Q: The target is phosphinothricin N-acetyltransferase from Actinomycetes: MTHAPTVTVRRATREDLPAIAEIAAHYVLHTVTTFQTEPLTLAGWEERWESLRAAGRPFLVVTVADGSGLPDDVAGFAYVGAWRERPAYAATGEDTIYLAPGSEGRGLGRALLSRLLDEAREAGVREVVAVVSDAESPASVVLHEKLGFRQVGRLERVGFKHGRWLDTVLLQRSLG

The starting design is a 78-residue minibinder: SPPFNDLEFQLRRRLRRLLRAFRRAIAAGAGTAESLRAEYRRRAEQAHQEAKRKLGNLTDQELQQLEDVKQEFLRAIE

Where do they meet?

A: The binder's first helix lies across a helical stretch of the target, from E15 to H30, and two loop regions: an acidic one from D66 to D73, which includes L70 and P71, and another around P101. The structures and binding effects described here, however plausible, are computed rather than measured.

Q: What does R13I do?

A: It is predicted to impair binding. In the first helix, R13 forms a salt bridge with target D73 and a hydrogen bond to S103. Isoleucine can make neither, a plausible cause, although this design cannot be placed reliably on the target.

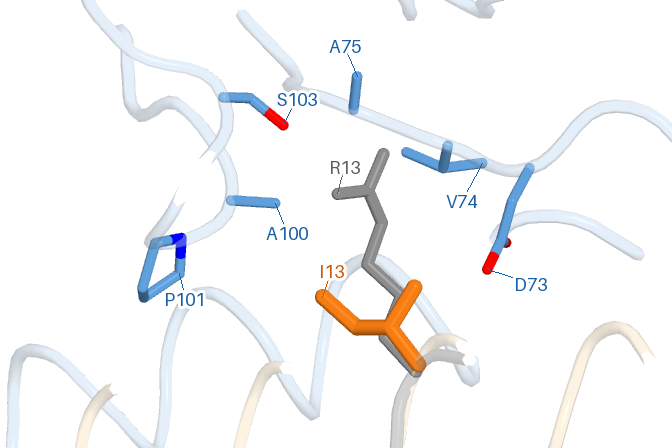
R13I overlaid on the earlier pose near target D73 and S103, with the old side chain gray, the new one orange and target residues blue. Dashes in these pictures mark polar contacts in a single prediction; the description keeps to bonds found in a majority of the models.

Q: And R17D, one turn along?

A: Predicted binding is reduced. R17 pairs with target D66, rests against L70 and D73, and hydrogen-bonds to the P71 backbone. The new pose is uncertain, but a short, negative side chain probably suits this acidic loop poorly.

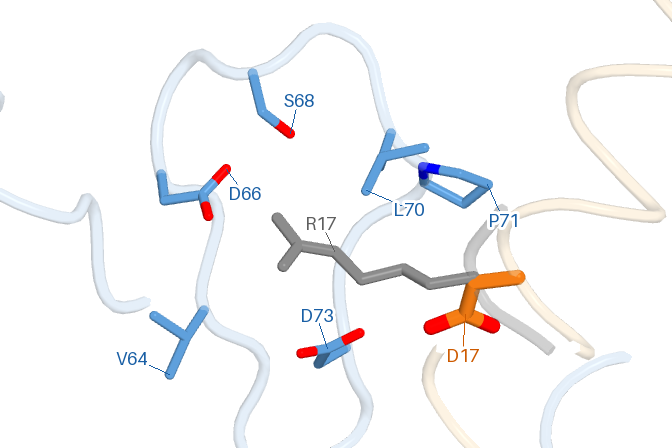
R17D beside target D66, L70, P71 and D73.

Q: What about E67R?

A: Predicted binding is essentially unchanged. Neither side chain makes lasting contact with the target from this position in the third helix. The start remains the working design, on which the next substitution is made.

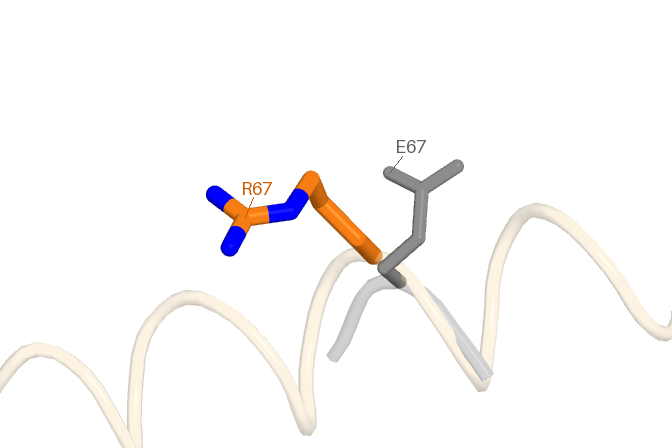
E67R, with no target residue near enough to draw.

Q: How does R20M fare?

A: It is predicted to boost binding greatly and enters the working design. R20 lies against target P71 and hydrogen-bonds to the D72 backbone. Methionine gives up that bond but fits against both P71 and E15, suggesting that a flexible, nonpolar chain suits this spot.

Other changes may contribute. Binder R24 gains a salt bridge with target E15, R16 reaches target P18, and Q10 trades contact with target G102 for a hydrogen bond to the P101 backbone. Binder D6, meanwhile, loses its hold on target H26 and P101.

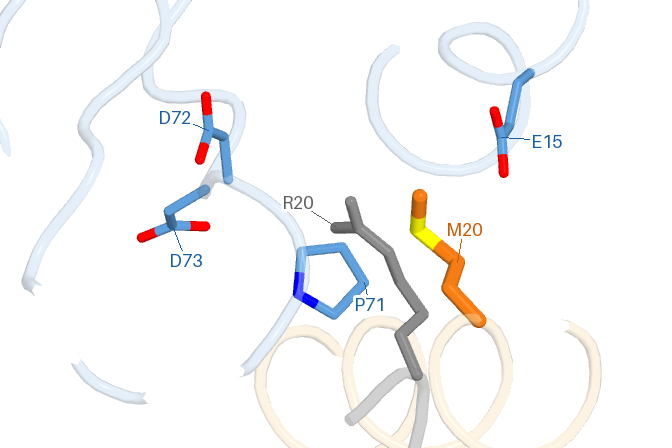
R20M near target E15, P71 and D72.

Q: What happens with N5R?

A: This design is predicted to bind worse. Near the start of the first helix, N5 touches target H30 and hydrogen-bonds to it. Arginine keeps the contact without the bond, which may account for the difference.

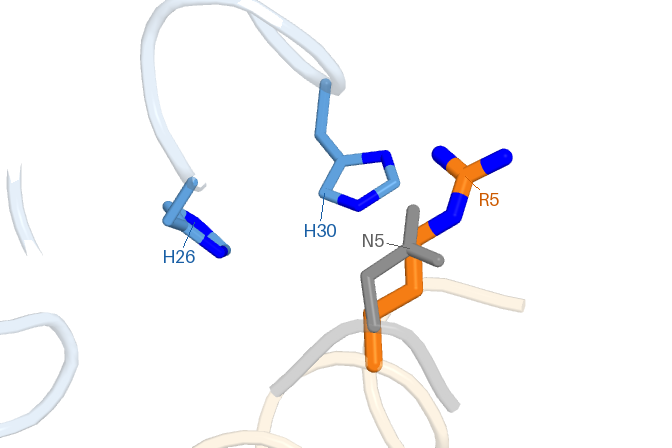
N5R beside target H26 and H30.

Q: And D6L, next door?

A: Predicted binding is improved, and L6 is carried forward. D6 now only grazes target H26 and P101, whereas leucine settles against P101, whose nonpolar ring likely favors a hydrocarbon neighbor over a charge. Binder R17 also gains a salt bridge with target D73.

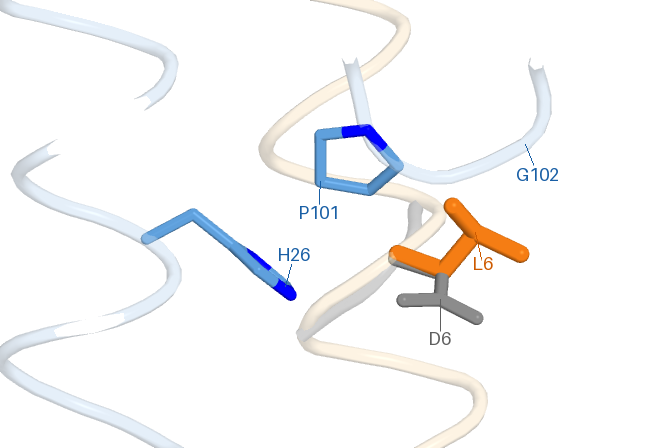
D6L near target H26 and P101.

Q: What comes of R13Q/A21S/R43K?

A: The combination is predicted to be harmless, but brings no clear gain and is not kept. Q13 replaces the salt bridge to target D73 with a hydrogen bond to the V74 backbone, and binder R17 loses its own bridge to D73. S21, like alanine, only brushes target L70 and P71. In the second helix, K43 loses arginine's faint contact with target L70. Arginine at 13 thus seems dispensable in this setting.

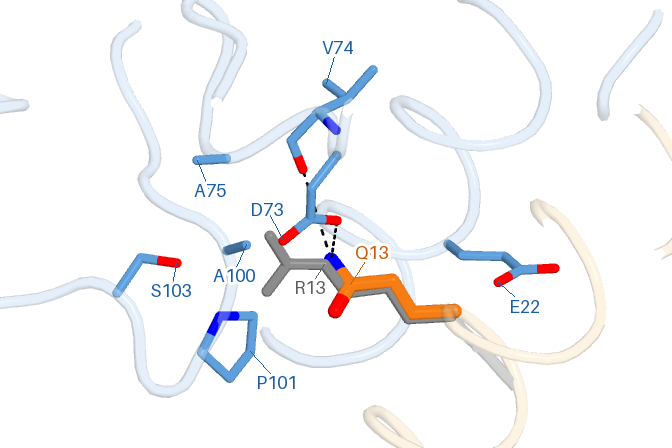
R13Q near target D73 and V74.

Q: And R13N/A21V/R43L?

A: This set is predicted to improve binding and becomes part of the working design. N13 hydrogen-bonds to target D73 in place of the salt bridge, V21 sits against target L70 and P71, and binder L18 now reaches L70 too. L43 has no stable contact.

The extra nonpolar packing may outweigh what is lost: N5's hydrogen bond to target H30, and R17's hydrogen bond to target S68 and salt bridge with D73. No single substitution can be credited, however.

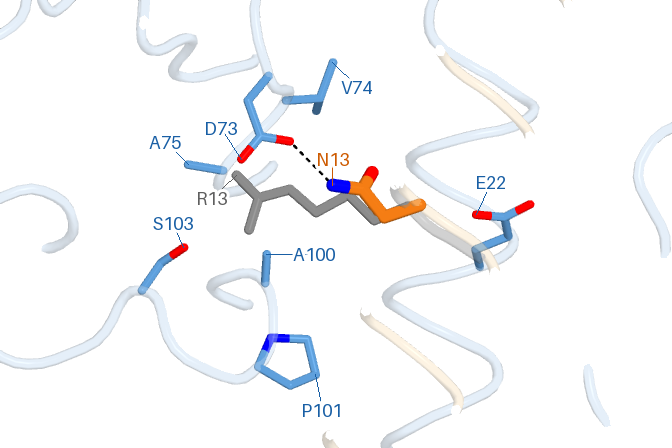
R13N near target D73, V74 and S103.

Q: What is the effect of R16H?

A: It is predicted to diminish binding sharply. R16 stretches over target P18 and A19 and forms a salt bridge with E22. Histidine, shorter and mostly neutral, keeps only P18, and binder L18 slips off target L70. The hydrogen bonds to target H30 and S68 return, apparently without compensating.

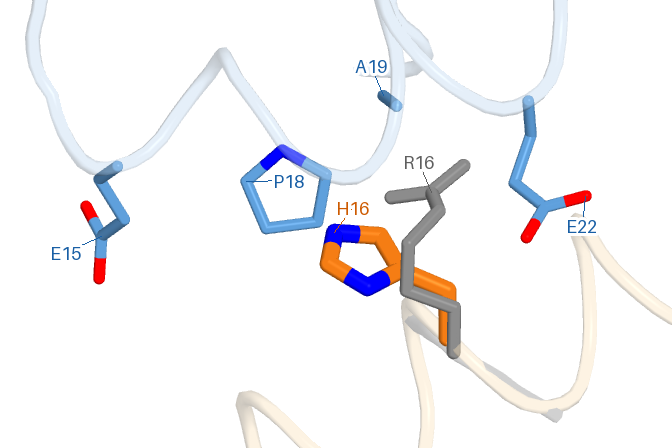
R16H beside target P18, A19 and E22.

Q: How about L6G?

A: Predicted binding is reduced. Glycine has no side chain to cover target P101 and merely skims H26, while binder V21 loses contact with target L70. Glycine may also loosen the helix.

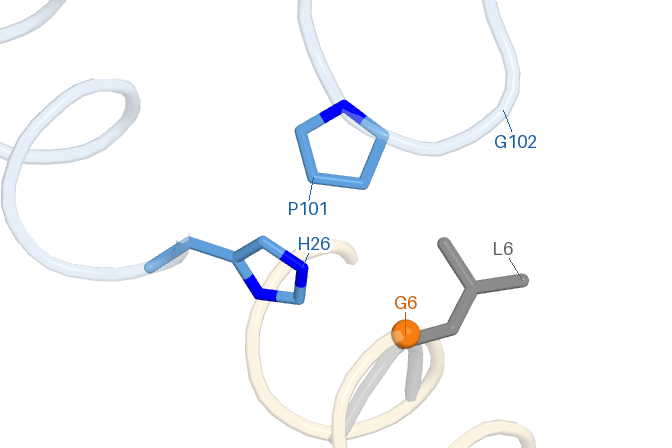
L6G near target H26 and P101.

Q: What does F9Y/R17E/R24L do?

A: It is predicted to be very harmful, and no reliable pose emerges. In the working design, F9 nestles among target E22, I23, A100 and P101, while R17 and R24 pair with target D66 and E15. The substitutions add a hydroxyl to the ring, reverse one charge and remove another, so their effects cannot be separated here.

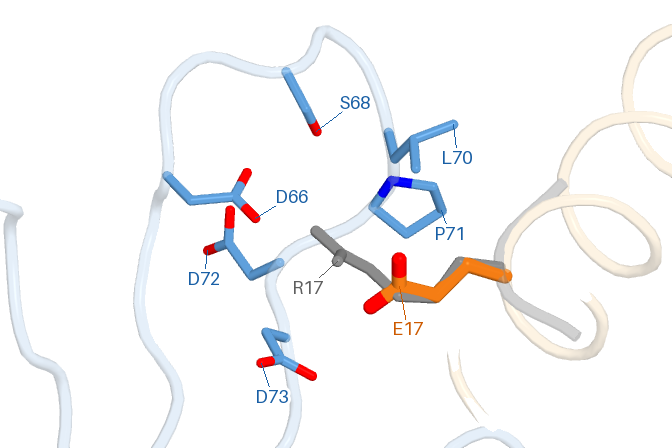
R17E overlaid on the earlier pose near target D66 and D73.

Q: And N13R/M20Q/R53G?

A: The design is predicted to bind worse. R13 restores the salt bridge with target D73, and Q20 still touches target P71, as binder R24 now does, but L18 loses target L70. Position 53, in the second helix, makes no steady contact either way. Greater polarity at 20 or a helix weakened by glycine could matter, but the contacts do not settle it.

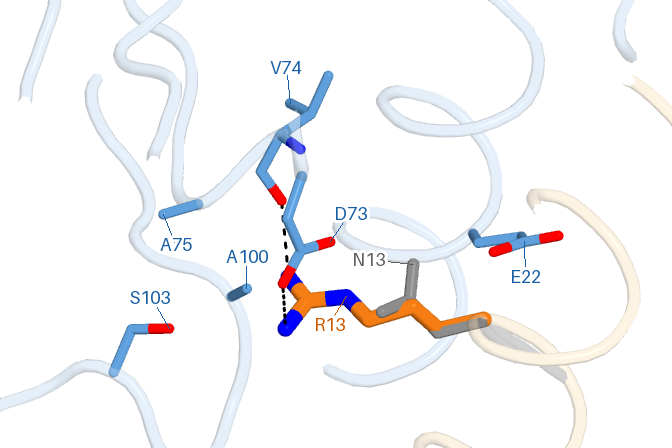
N13R beside target D73 and V74.

Q: What happens with R17V?

A: Predicted binding is greatly reduced. Valine retains only target P71, giving up D66, L70 and D73, and the binder shifts. New contacts form with target A19, G102 and D73, but N5 leaves target H30, F9 leaves target P101, and N13 loses its hydrogen bond. Arginine's reach and charge appear to hold the helix in position.

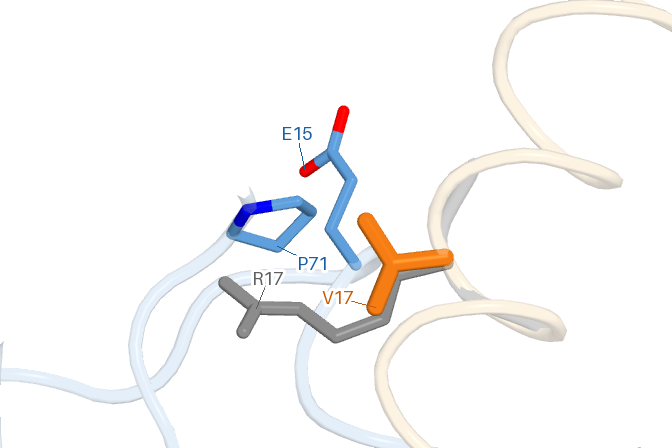
R17V near target E15 and P71, with the old binder overlaid on the new pose.

Q: How does N13R/M20E/F22M fare?

A: It is predicted to impair binding severely. R13 again pairs with target D73, R24 gains target P71 and L18 loses target L70. Binder position 22 has no lasting contact before or after. E20, however, loses methionine's contact with target P71. A negative charge near target E15 and D72 is a plausible cause, though it is not tested alone.

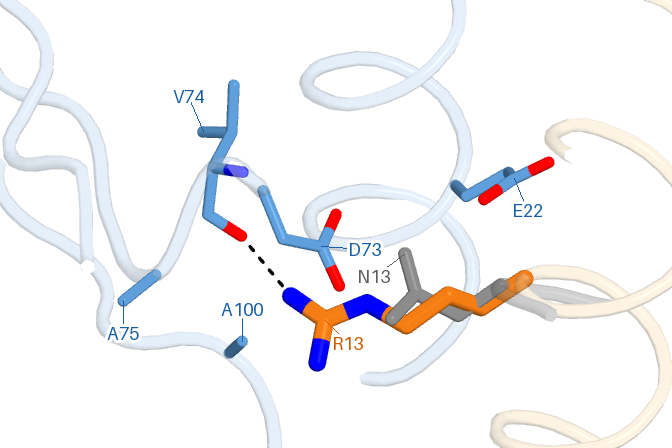
N13R near target E22, D73 and V74.

Q: What about F9G/R16L/R24H?

A: This design is predicted to bind far worse, and its placement is uncertain. It removes the ring that contacts target I23 and P101, along with the arginines that pair with target E22 and E15. Any of these losses could contribute.

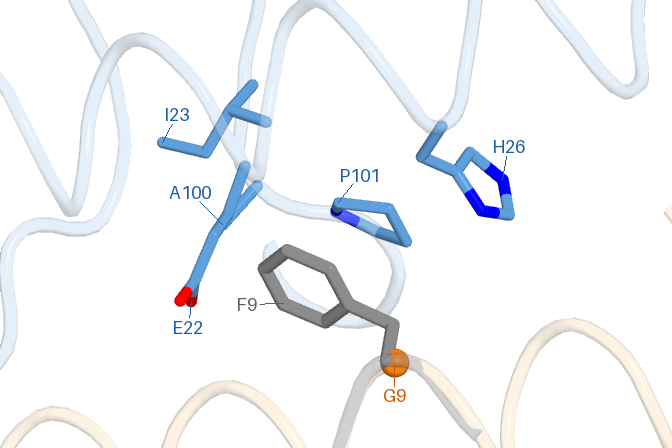
F9G overlaid on the earlier pose near target I23, A100 and P101.

Q: And N13Y/R16F/R17F?

A: Predicted binding is strongly reduced, with no dependable pose. The polar partners of target D73, E22 and D66 all become bulky aromatics, which presumably cannot stand in for them against acidic side chains.

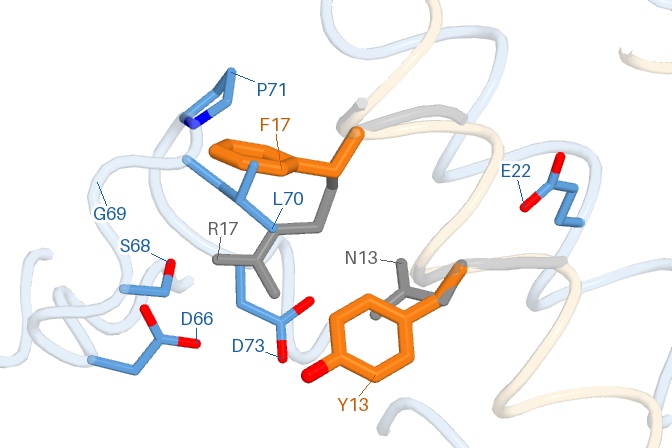
R17F and N13Y overlaid on the earlier pose near target E22, D66 and D73.

Q: What does R17E do alone?

A: It is predicted to be very harmful even by itself. The binder cannot be placed with confidence, but glutamate would bring a negative charge to where arginine meets target D66 and D73, so repulsion is a likely explanation.

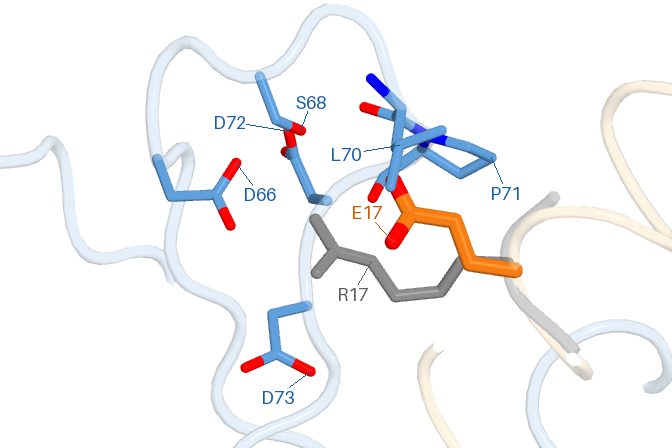
R17E overlaid on the earlier pose beside target D66, P71 and D73.

Q: Which design comes out best overall?

A: The one carrying D6L/R13N/R20M/A21V/R43L: SPPFNLLEFQLRNRLRRLLMVFRRAIAAGAGTAESLRAEYRRLAEQAHQEAKRKLGNLTDQELQQLEDVKQEFLRAIE

It is predicted to bind far better than the start, and its interface is modelled with confidence.

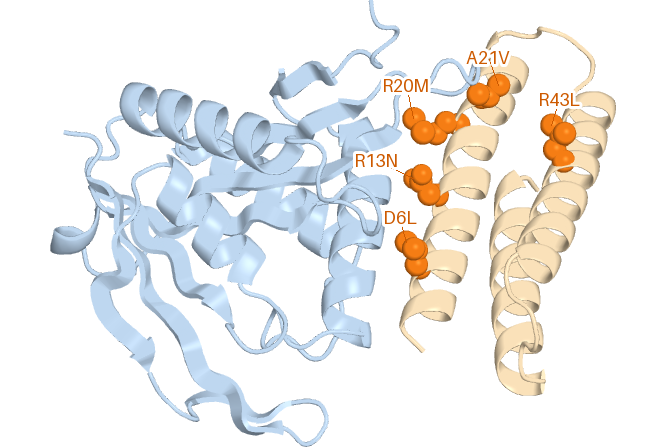
The final complex, with the target pale blue, the binder pale orange and side chains that differ from the start as orange spheres.

Q: What does this target want from a binder?

A: The predictions favor a helix that pairs arginines with the target's acids and covers its prolines with nonpolar side chains. Binder R16 and R17, facing target E22 and D66, have the clearest support among the charges. R24 pairs with target E15, though it is never varied alone.

For packing, they favor leucine at 6 against target P101 and methionine at 20 against target P71. Binder F9 on target I23 and P101, and L18 and V21 on target L70, extend that surface, with less direct evidence. Small polar residues fit at 5 and 13, where asparagines meet target H30 and D73.

They disfavor acids or valine at 17, histidine at 16, isoleucine at 13, arginine at 5, glycine at 6 and, more tentatively, a negative charge at 20.